The starting design is an antibody Fv set against a DUF5678 domain-containing protein from Lightbulbvirus. All structures and outcomes here are computed rather than measured, so real binding may differ.

Target: MKVYLSRYSNKDTYIKGFPDKKEVVVSMGEAVKLAREKIAETRGTTTFVGFKIHDLDENLKHSLPSY

Starting design: VH: QVQLVQSGAEVKKPGASVKVSCKAFGYTFTDYQIHWVRQAPGQGLEWVGWIYPGSGDTNYAQKFQGRVTMTRDTSISTAYMELSRLRSDDTAVYYCARSRQVRWYFDIWGQGTMVTVSS VL: DIQMTQSPSSVSASVGDRVTIACRASESLVKSVNWYQQRPGKAPQLLIYASDVLQSGVPSRFSGSGSGTDFTLTINSLQPEDFATYYCQQDYEYPLTFGGGTKLEIK

Backbone model:
Amino acid sequence: MKVYLSRYSNKDTYIKGFPDKKEVVVSMGEAVKLAREKIAETRGTTTFVGFKIHDLDENLKHSLPSY
Amino acid sequence: QVQLVQSGAEVKKPGASVKVSCKAFGYTFTDYQIHWVRQAPGQGLEWVGWIYPGSGDTNYAQKFQGRVTMTRDTSISTAYMELSRLRSDDTAVYYCARSRQVRWYFDIWGQGTMVTVSS
Amino acid sequence: DIQMTQSPSSVSASVGDRVTIACRASESLVKSVNWYQQRPGKAPQLLIYASDVLQSGVPSRFSGSGSGTDFTLTINSLQPEDFATYYCQQDYEYPLTFGGGTKLEIK
């Protein structure tokens, strides 16, 4: 099932829901994997990256990192 | 009926400012982003930025940062775009258009407002 | 910024013809391309979003395809009302950018 993977480079816009980048990903599993990999790349830095995953009807399915 | 209705044509001199309005009908104004897109005579389309009326948050194309201000009045379901320090290459039709927050295609457009900048 | 390069810039065709319009992105976009029709003196109207999804109310003679960098809009069996300018637009990342347009003229 295809999903939208939305990328946030700022914690404030992540909380408010204003992504700066998005893409359609072939499955939920791939979207979560990509998000976790990108978040792990920021470990030990001051860089923020966050992701939200919506189905094609714009229903929110996941937020990474979760709060 | 869902629609966006814009203010009338404007003629300005270089160095002046213009404020274009965009009134929403037939949908919940605060649930959609309002984008501004301009088209110079005989030219293509250029994205200026967006405002989210629900919060007042904005995002401007870098080219317009410092010259554009987008505002809204939720009590009358109206968005505004103000462009300052006008120059002749700002002459264009300015459109407002709506999108969702996570899908940035424009399903409804205003009719456009011609802004002419000439000495 | 993502540049969208549209081709051809103009095409002459007859009613009943099949026309294909191309749009190339400077970076891979997956399926984040939308298509608009603009009739003379009018605002653009959405035809297709997410590369290949027809907007409600758009005739089935319009179709979109593509992924990555290469996208097409196809109009099967042109009608008189289809003579207009067509724009692609990427919504992969800000700033949102449009192709230069393709003017479809009656032959």

Numbering runs sequentially along each chain. Binder residues are marked VH or VL, and unmarked residues belong to the target.

In CDR-H2, VH W50, VH Y52 and VH D57 gather around the target's F18, with the aspartate also pairing with K16. CDR-H3 spans the surface from E58, met by VH R100 and VH R103, to P19, D20 and K22, covered by VH W104. CDR-L3 lies along the target strand from K21 to E23, and in CDR-L1, VL K31 sits near the like-charged K2.

## Two charges to amides

What happens when two charged residues become asparagine, in VH R100N + VL D91N? Predicted binding is about the same, and the start remains the running best. VH N100 replaces a salt bridge to E58 with a hydrogen bond, while VL N91 gives up the bridge to K22 and scarcely reaches it. Neither charge pair seems essential in this setting.

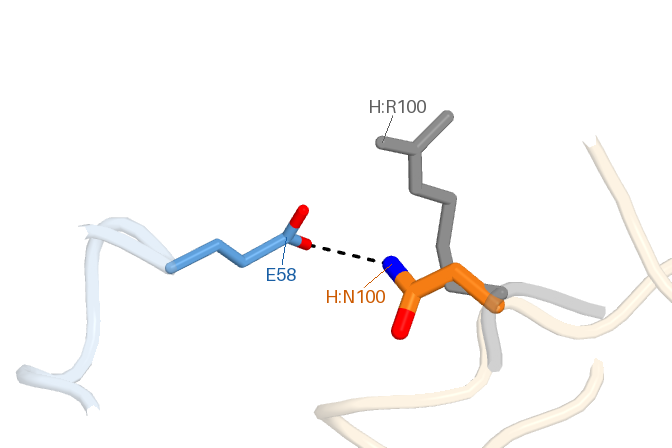
VH R100N beside target E58, with the old side chain gray, the new one orange and the target blue. Dashes in these pictures mark polar contacts in a single prediction; the text goes by what most predictions agree on, which may be fewer bonds.

## A smaller ring in CDR-H2

Can phenylalanine stand in for tryptophan, in VH W50F? This design is a poorer predicted binder. The tryptophan rests against F18, and without it the complex cannot be placed reliably. Its broader ring may supply packing that phenylalanine cannot.

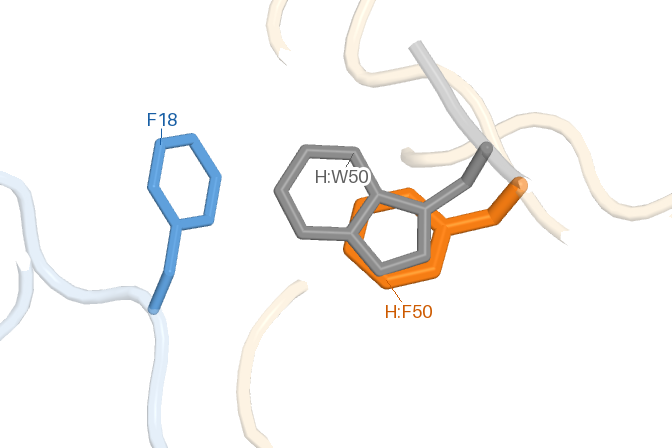
VH W50F next to target F18.

## Lysine to arginine

How much can a substitution as conservative as VL K31R matter? It gives a far better predicted binder, which becomes the running best. Where the lysine merely sits near K2, arginine lies against V24 and hydrogen-bonds to its backbone. Neighbouring VL V30 gains its own backbone bond to V24 and a contact with E23. Since the charge is unchanged, the likely benefit is arginine's longer reach and its guanidinium group, which can fasten the loop to the strand.

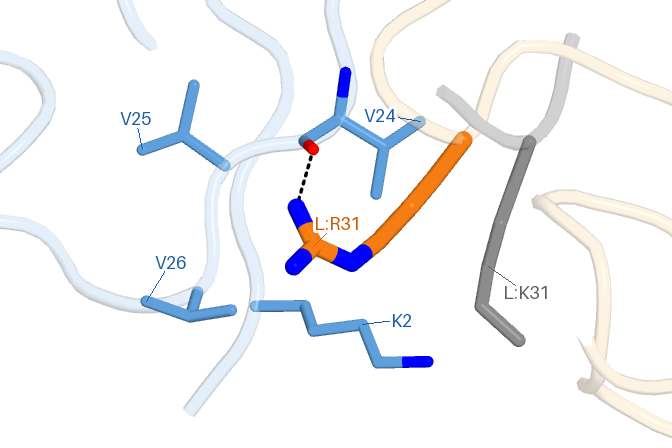
VL K31R with target K2, V24, V25 and V26.

## Two light-chain loops

What if lysine returns alongside a methionine, in VL R31K + VL Y92M? The result is a far poorer predicted binder, with no dependable pose. It removes both the arginine that holds V24 and the ring lying against K21 and E23. Undoing the previous gain could explain much of this, so methionine's share is unknown.

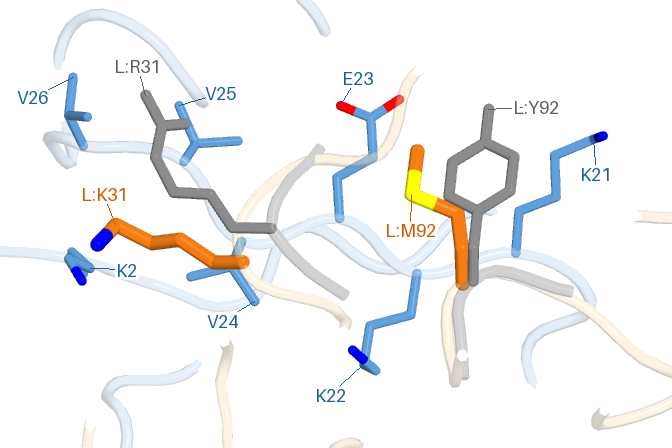
VL R31K + VL Y92M laid onto the earlier design's pose, with target K2 and K21 through V26.

## Valine and tryptophan

Is there room for more hydrophobic bulk, with VH S55V + VL D91W? Together they make a far poorer predicted binder whose placement is uncertain. The serine only grazes F18, but the aspartate forms a salt bridge with K22. Because asparagine is tolerated at VL 91 in the first design, crowding seems likelier than lost charge alone, though the valine may contribute.

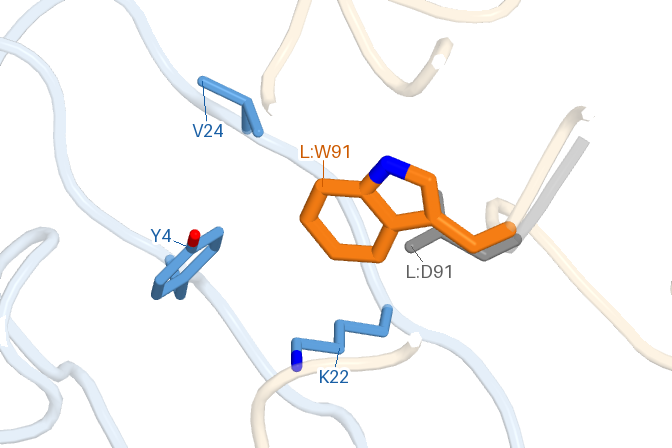
VL D91W among target Y4, K22 and V24.

## Tryptophans to tyrosines

How do two tyrosines fare, in VH W50Y + VH W104Y? This is a far poorer predicted binder than the running best. The tryptophans cover F18 and the stretch of P19, K21 and K22, respectively, and no trustworthy pose emerges for their replacements. Smaller rings may leave these surfaces underfilled.

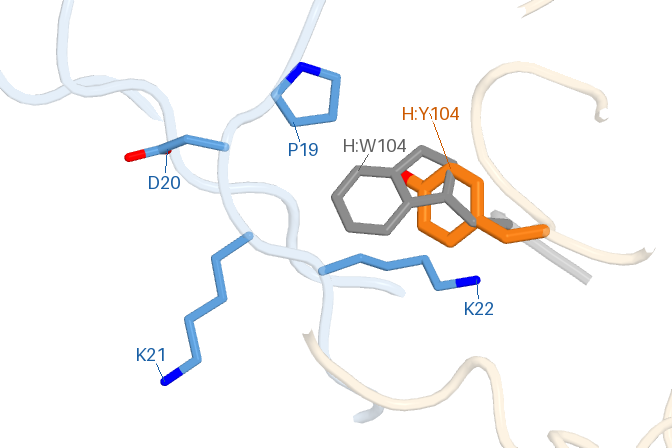
VH W104Y beside target P19, D20, K21 and K22.

## Two added rings

What do new aromatics bring, in VH S55F + VH R100Y? They yield a far poorer predicted binder, without a settled pose. A small serine at the edge of F18 becomes bulky, and the arginine paired with E58 loses its charge. Given the earlier tolerance of VH N100, the difficulty may lie in fitting one or both rings.

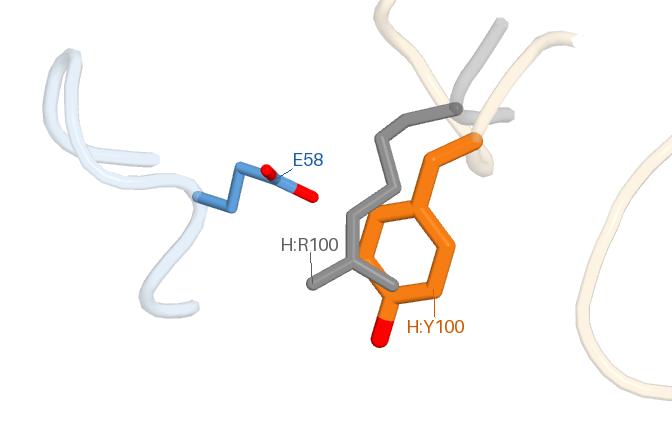
VH R100Y next to target E58.

## Methionines in CDR-H2

Would flexible side chains suit F18, as in VH Y52M + VH D57M? The design is a poorer predicted binder. Both methionines still touch F18, but the tyrosine ring and the salt bridge to K16 are gone. Hydrophobic contact alone apparently does not replace what this pair provides.

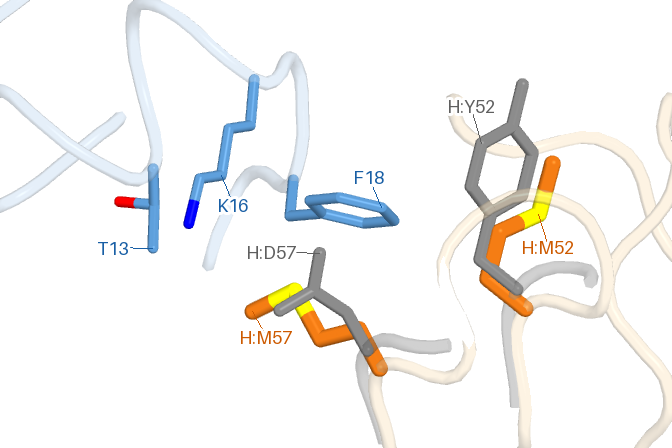
VH Y52M + VH D57M with target T13, K16 and F18.

## The first loop of each chain

What follows from VH Q33F + VL V30H? A far poorer predicted binder results. Phenylalanine meets F18, which the glutamine hardly reaches, but VH Q101 loses its contact there. Histidine stays against E23 without the valine's backbone bond to V24. The bond from VL R31 to V24 and the bridge from VH R103 to E58 also disappear, suggesting a disturbance across both chains.

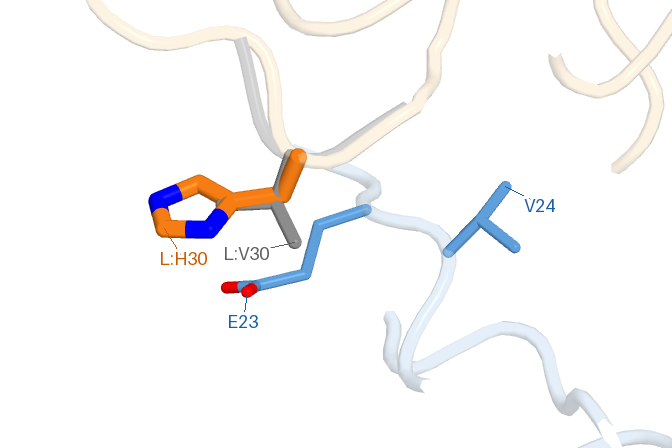
VL V30H beside target E23 and V24.

## Serine to leucine

Does the target's strand prefer a hydrophobic neighbour, as offered by VL S32L? This substitution alone makes a far poorer predicted binder. Serine hydrogen-bonds to both the backbone and side chain of K22, whereas leucine leans on V24. VL V30 also lets go of E23 and V24, and VH W104 of K22. A small polar residue probably lets the surrounding loops sit close.

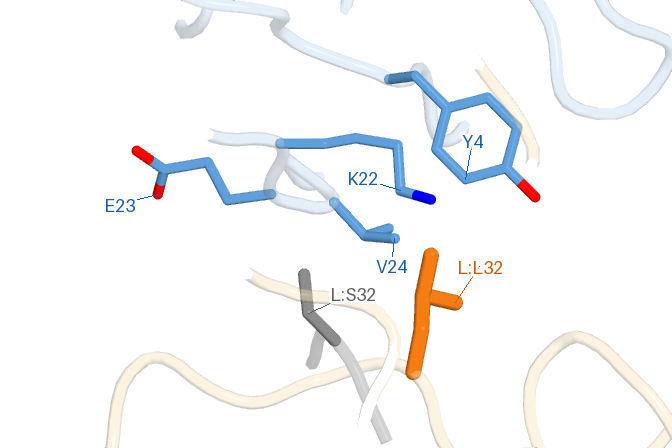
VL S32L with target Y4, K22, E23 and V24.

## Leucine and alanine

Where does VH R103L + VL V33A lead? It gives a better predicted binder, and both substitutions enter the running best. Leucine keeps the arginine's packing against Y4 and E58 while dropping its salt bridge to E58 and its bond to the L56 backbone. VL 33 has no steady target contact before or after. VH Q101 gains a contact with G17, but the contacts do not clearly explain the improvement.

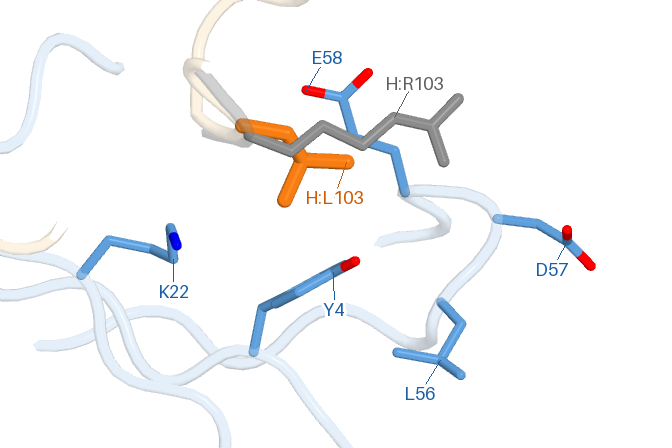
VH R103L among target Y4, K22, L56 and E58.

## Leucine and glutamine in CDR-H2

How does the running best respond to VH W50L + VH D57Q? It turns into a far poorer predicted binder, one that cannot be positioned with confidence. The pair removes a broad ring from F18 and a negative charge from beside K16. This echoes earlier losses at both positions without separating their effects.

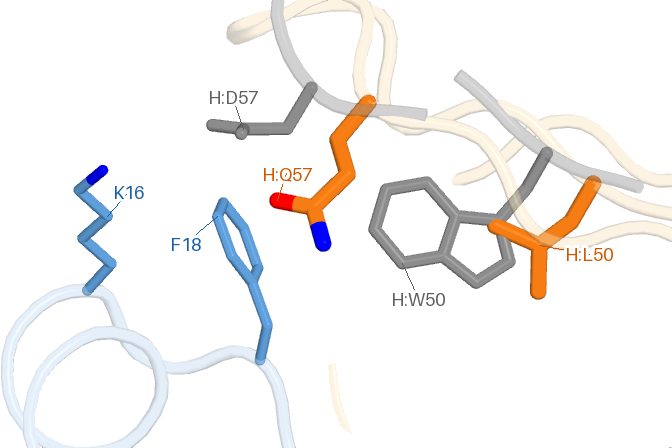
VH W50L + VH D57Q with target K16 and F18.

## Light-chain charges to nonpolar groups

And if two charges turn nonpolar, in VL R31F + VL E93A? The outcome is a far poorer predicted binder. Phenylalanine covers V24 and V26, but its ring cannot donate the arginine's hydrogen bond. VL V30 also loses its bond to V24, although VL S32 picks one up while losing one to K22. Alanine touches K21 without the glutamate's salt bridge. The added packing seems not to repay the lost polar contacts.

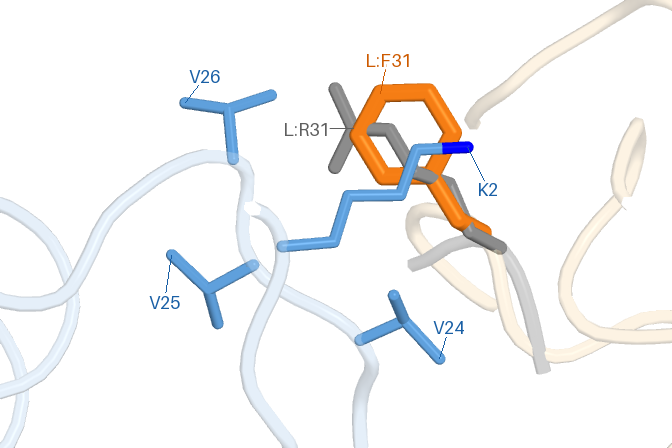
VL R31F with target K2, V24, V25 and V26.

## The third loop of each chain

What if one loop gains a ring and another loses one, in VH V102W + VL Y92Q? This design is a better predicted binder and takes over as the running best. Tryptophan meets P19, H54 and E58 as valine does, plausibly filling that patch more fully. Glutamine retains the tyrosine's backbone bond to K22 and its contacts with K21 and E23. Elsewhere, VH L103 now reaches K22, VL R31 reaches K2, and VL Y94 reaches D20. Neither substitution can be credited alone.

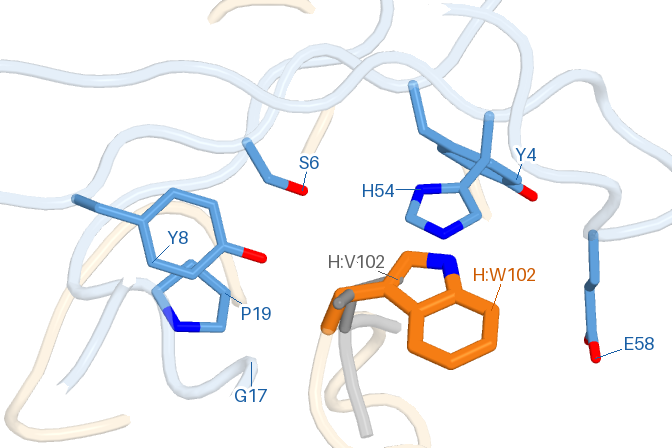
VH V102W among target residues including Y4, P19, H54 and E58.

## Tyrosine to asparagine

Does another ring-to-amide change, VL Y94N, suit CDR-L3? It produces a far poorer predicted binder. Packing against D20 gives way to a backbone hydrogen bond with it, while CDR-L1 loses its contact with E23 and bonds to the K22 and V24 backbones. The tyrosine may help seat the light chain along the whole strand.

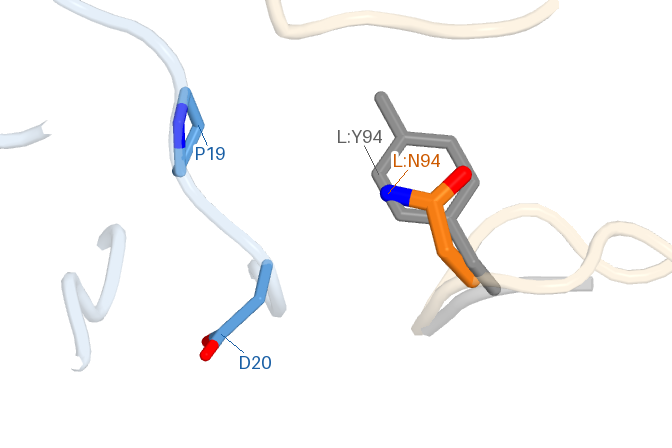
VL Y94N beside target P19 and D20.

## Moving a negative charge

What happens when aspartate leaves one loop and appears in another, in VH D57M + VH W102D? The design is a far poorer predicted binder, and its pose shifts. VH 57 leaves K16 and F18 for Y14, I15 and P65, while VH 102 abandons P19, H54 and E58 for a backbone bond to R36. An acid near E58, the missing ring and the lost K16 bridge could each disfavor the original fit.

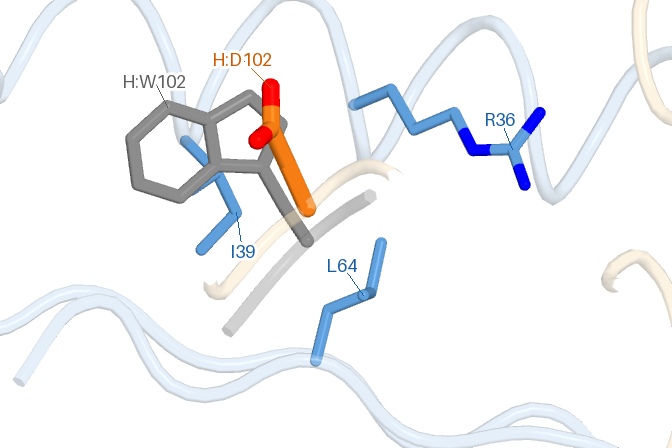
VH W102D with the old binder laid onto the new pose, showing target R36, I39 and L64.

## The best design and what the target wants

The best design overall carries VH V102W + VH R103L + VL K31R + VL V33A + VL Y92Q. It is a far better predicted binder than the start, with a confidently modelled interface.

Final design: VH: QVQLVQSGAEVKKPGASVKVSCKAFGYTFTDYQIHWVRQAPGQGLEWVGWIYPGSGDTNYAQKFQGRVTMTRDTSISTAYMELSRLRSDDTAVYYCARSRQWLWYFDIWGQGTMVTVSS VL: DIQMTQSPSSVSASVGDRVTIACRASESLVRSANWYQQRPGKAPQLLIYASDVLQSGVPSRFSGSGSGTDFTLTINSLQPEDFATYYCQQDQEYPLTFGGGTKLEIK

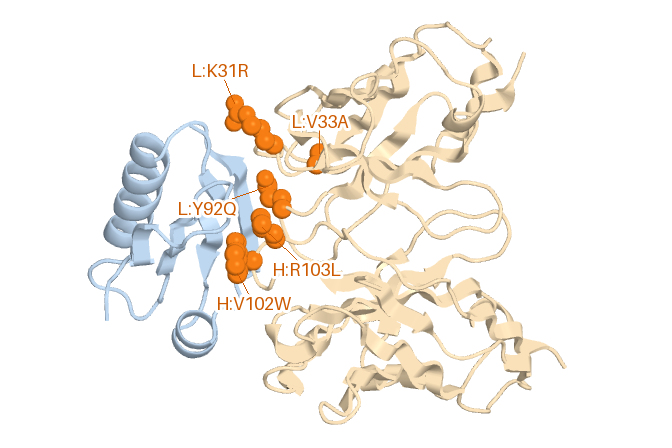
The whole final complex, with the target pale blue, the binder pale orange and side chains that differ from the start as orange spheres.

On the heavy chain, the predictions favor broad aromatic surfaces: VH W50 and VH Y52 against F18, VH W102 over P19 and H54, and VH W104 along P19 to K22. They also favor keeping the acidic VH D57 beside K16, while leucine serves at VH 103. Apart from VH W50, these preferences rest on paired substitutions.

On the light chain, they favor hydrogen bonds to the target's strand at K22 and V24. The clearest cases are arginine at VL 31 and a small polar serine at VL 32, supported by tyrosine at VL 94 against D20 and by the backbones of VL 30 and VL 92.

The predictions argue against shrinking the interface tryptophans, adding bulk at VH 55 or VL 91, and placing an acid at VH 102, though most of that evidence also comes from pairs. They especially disfavor trading the hydrogen bonds of CDR-L1 for hydrophobic contact.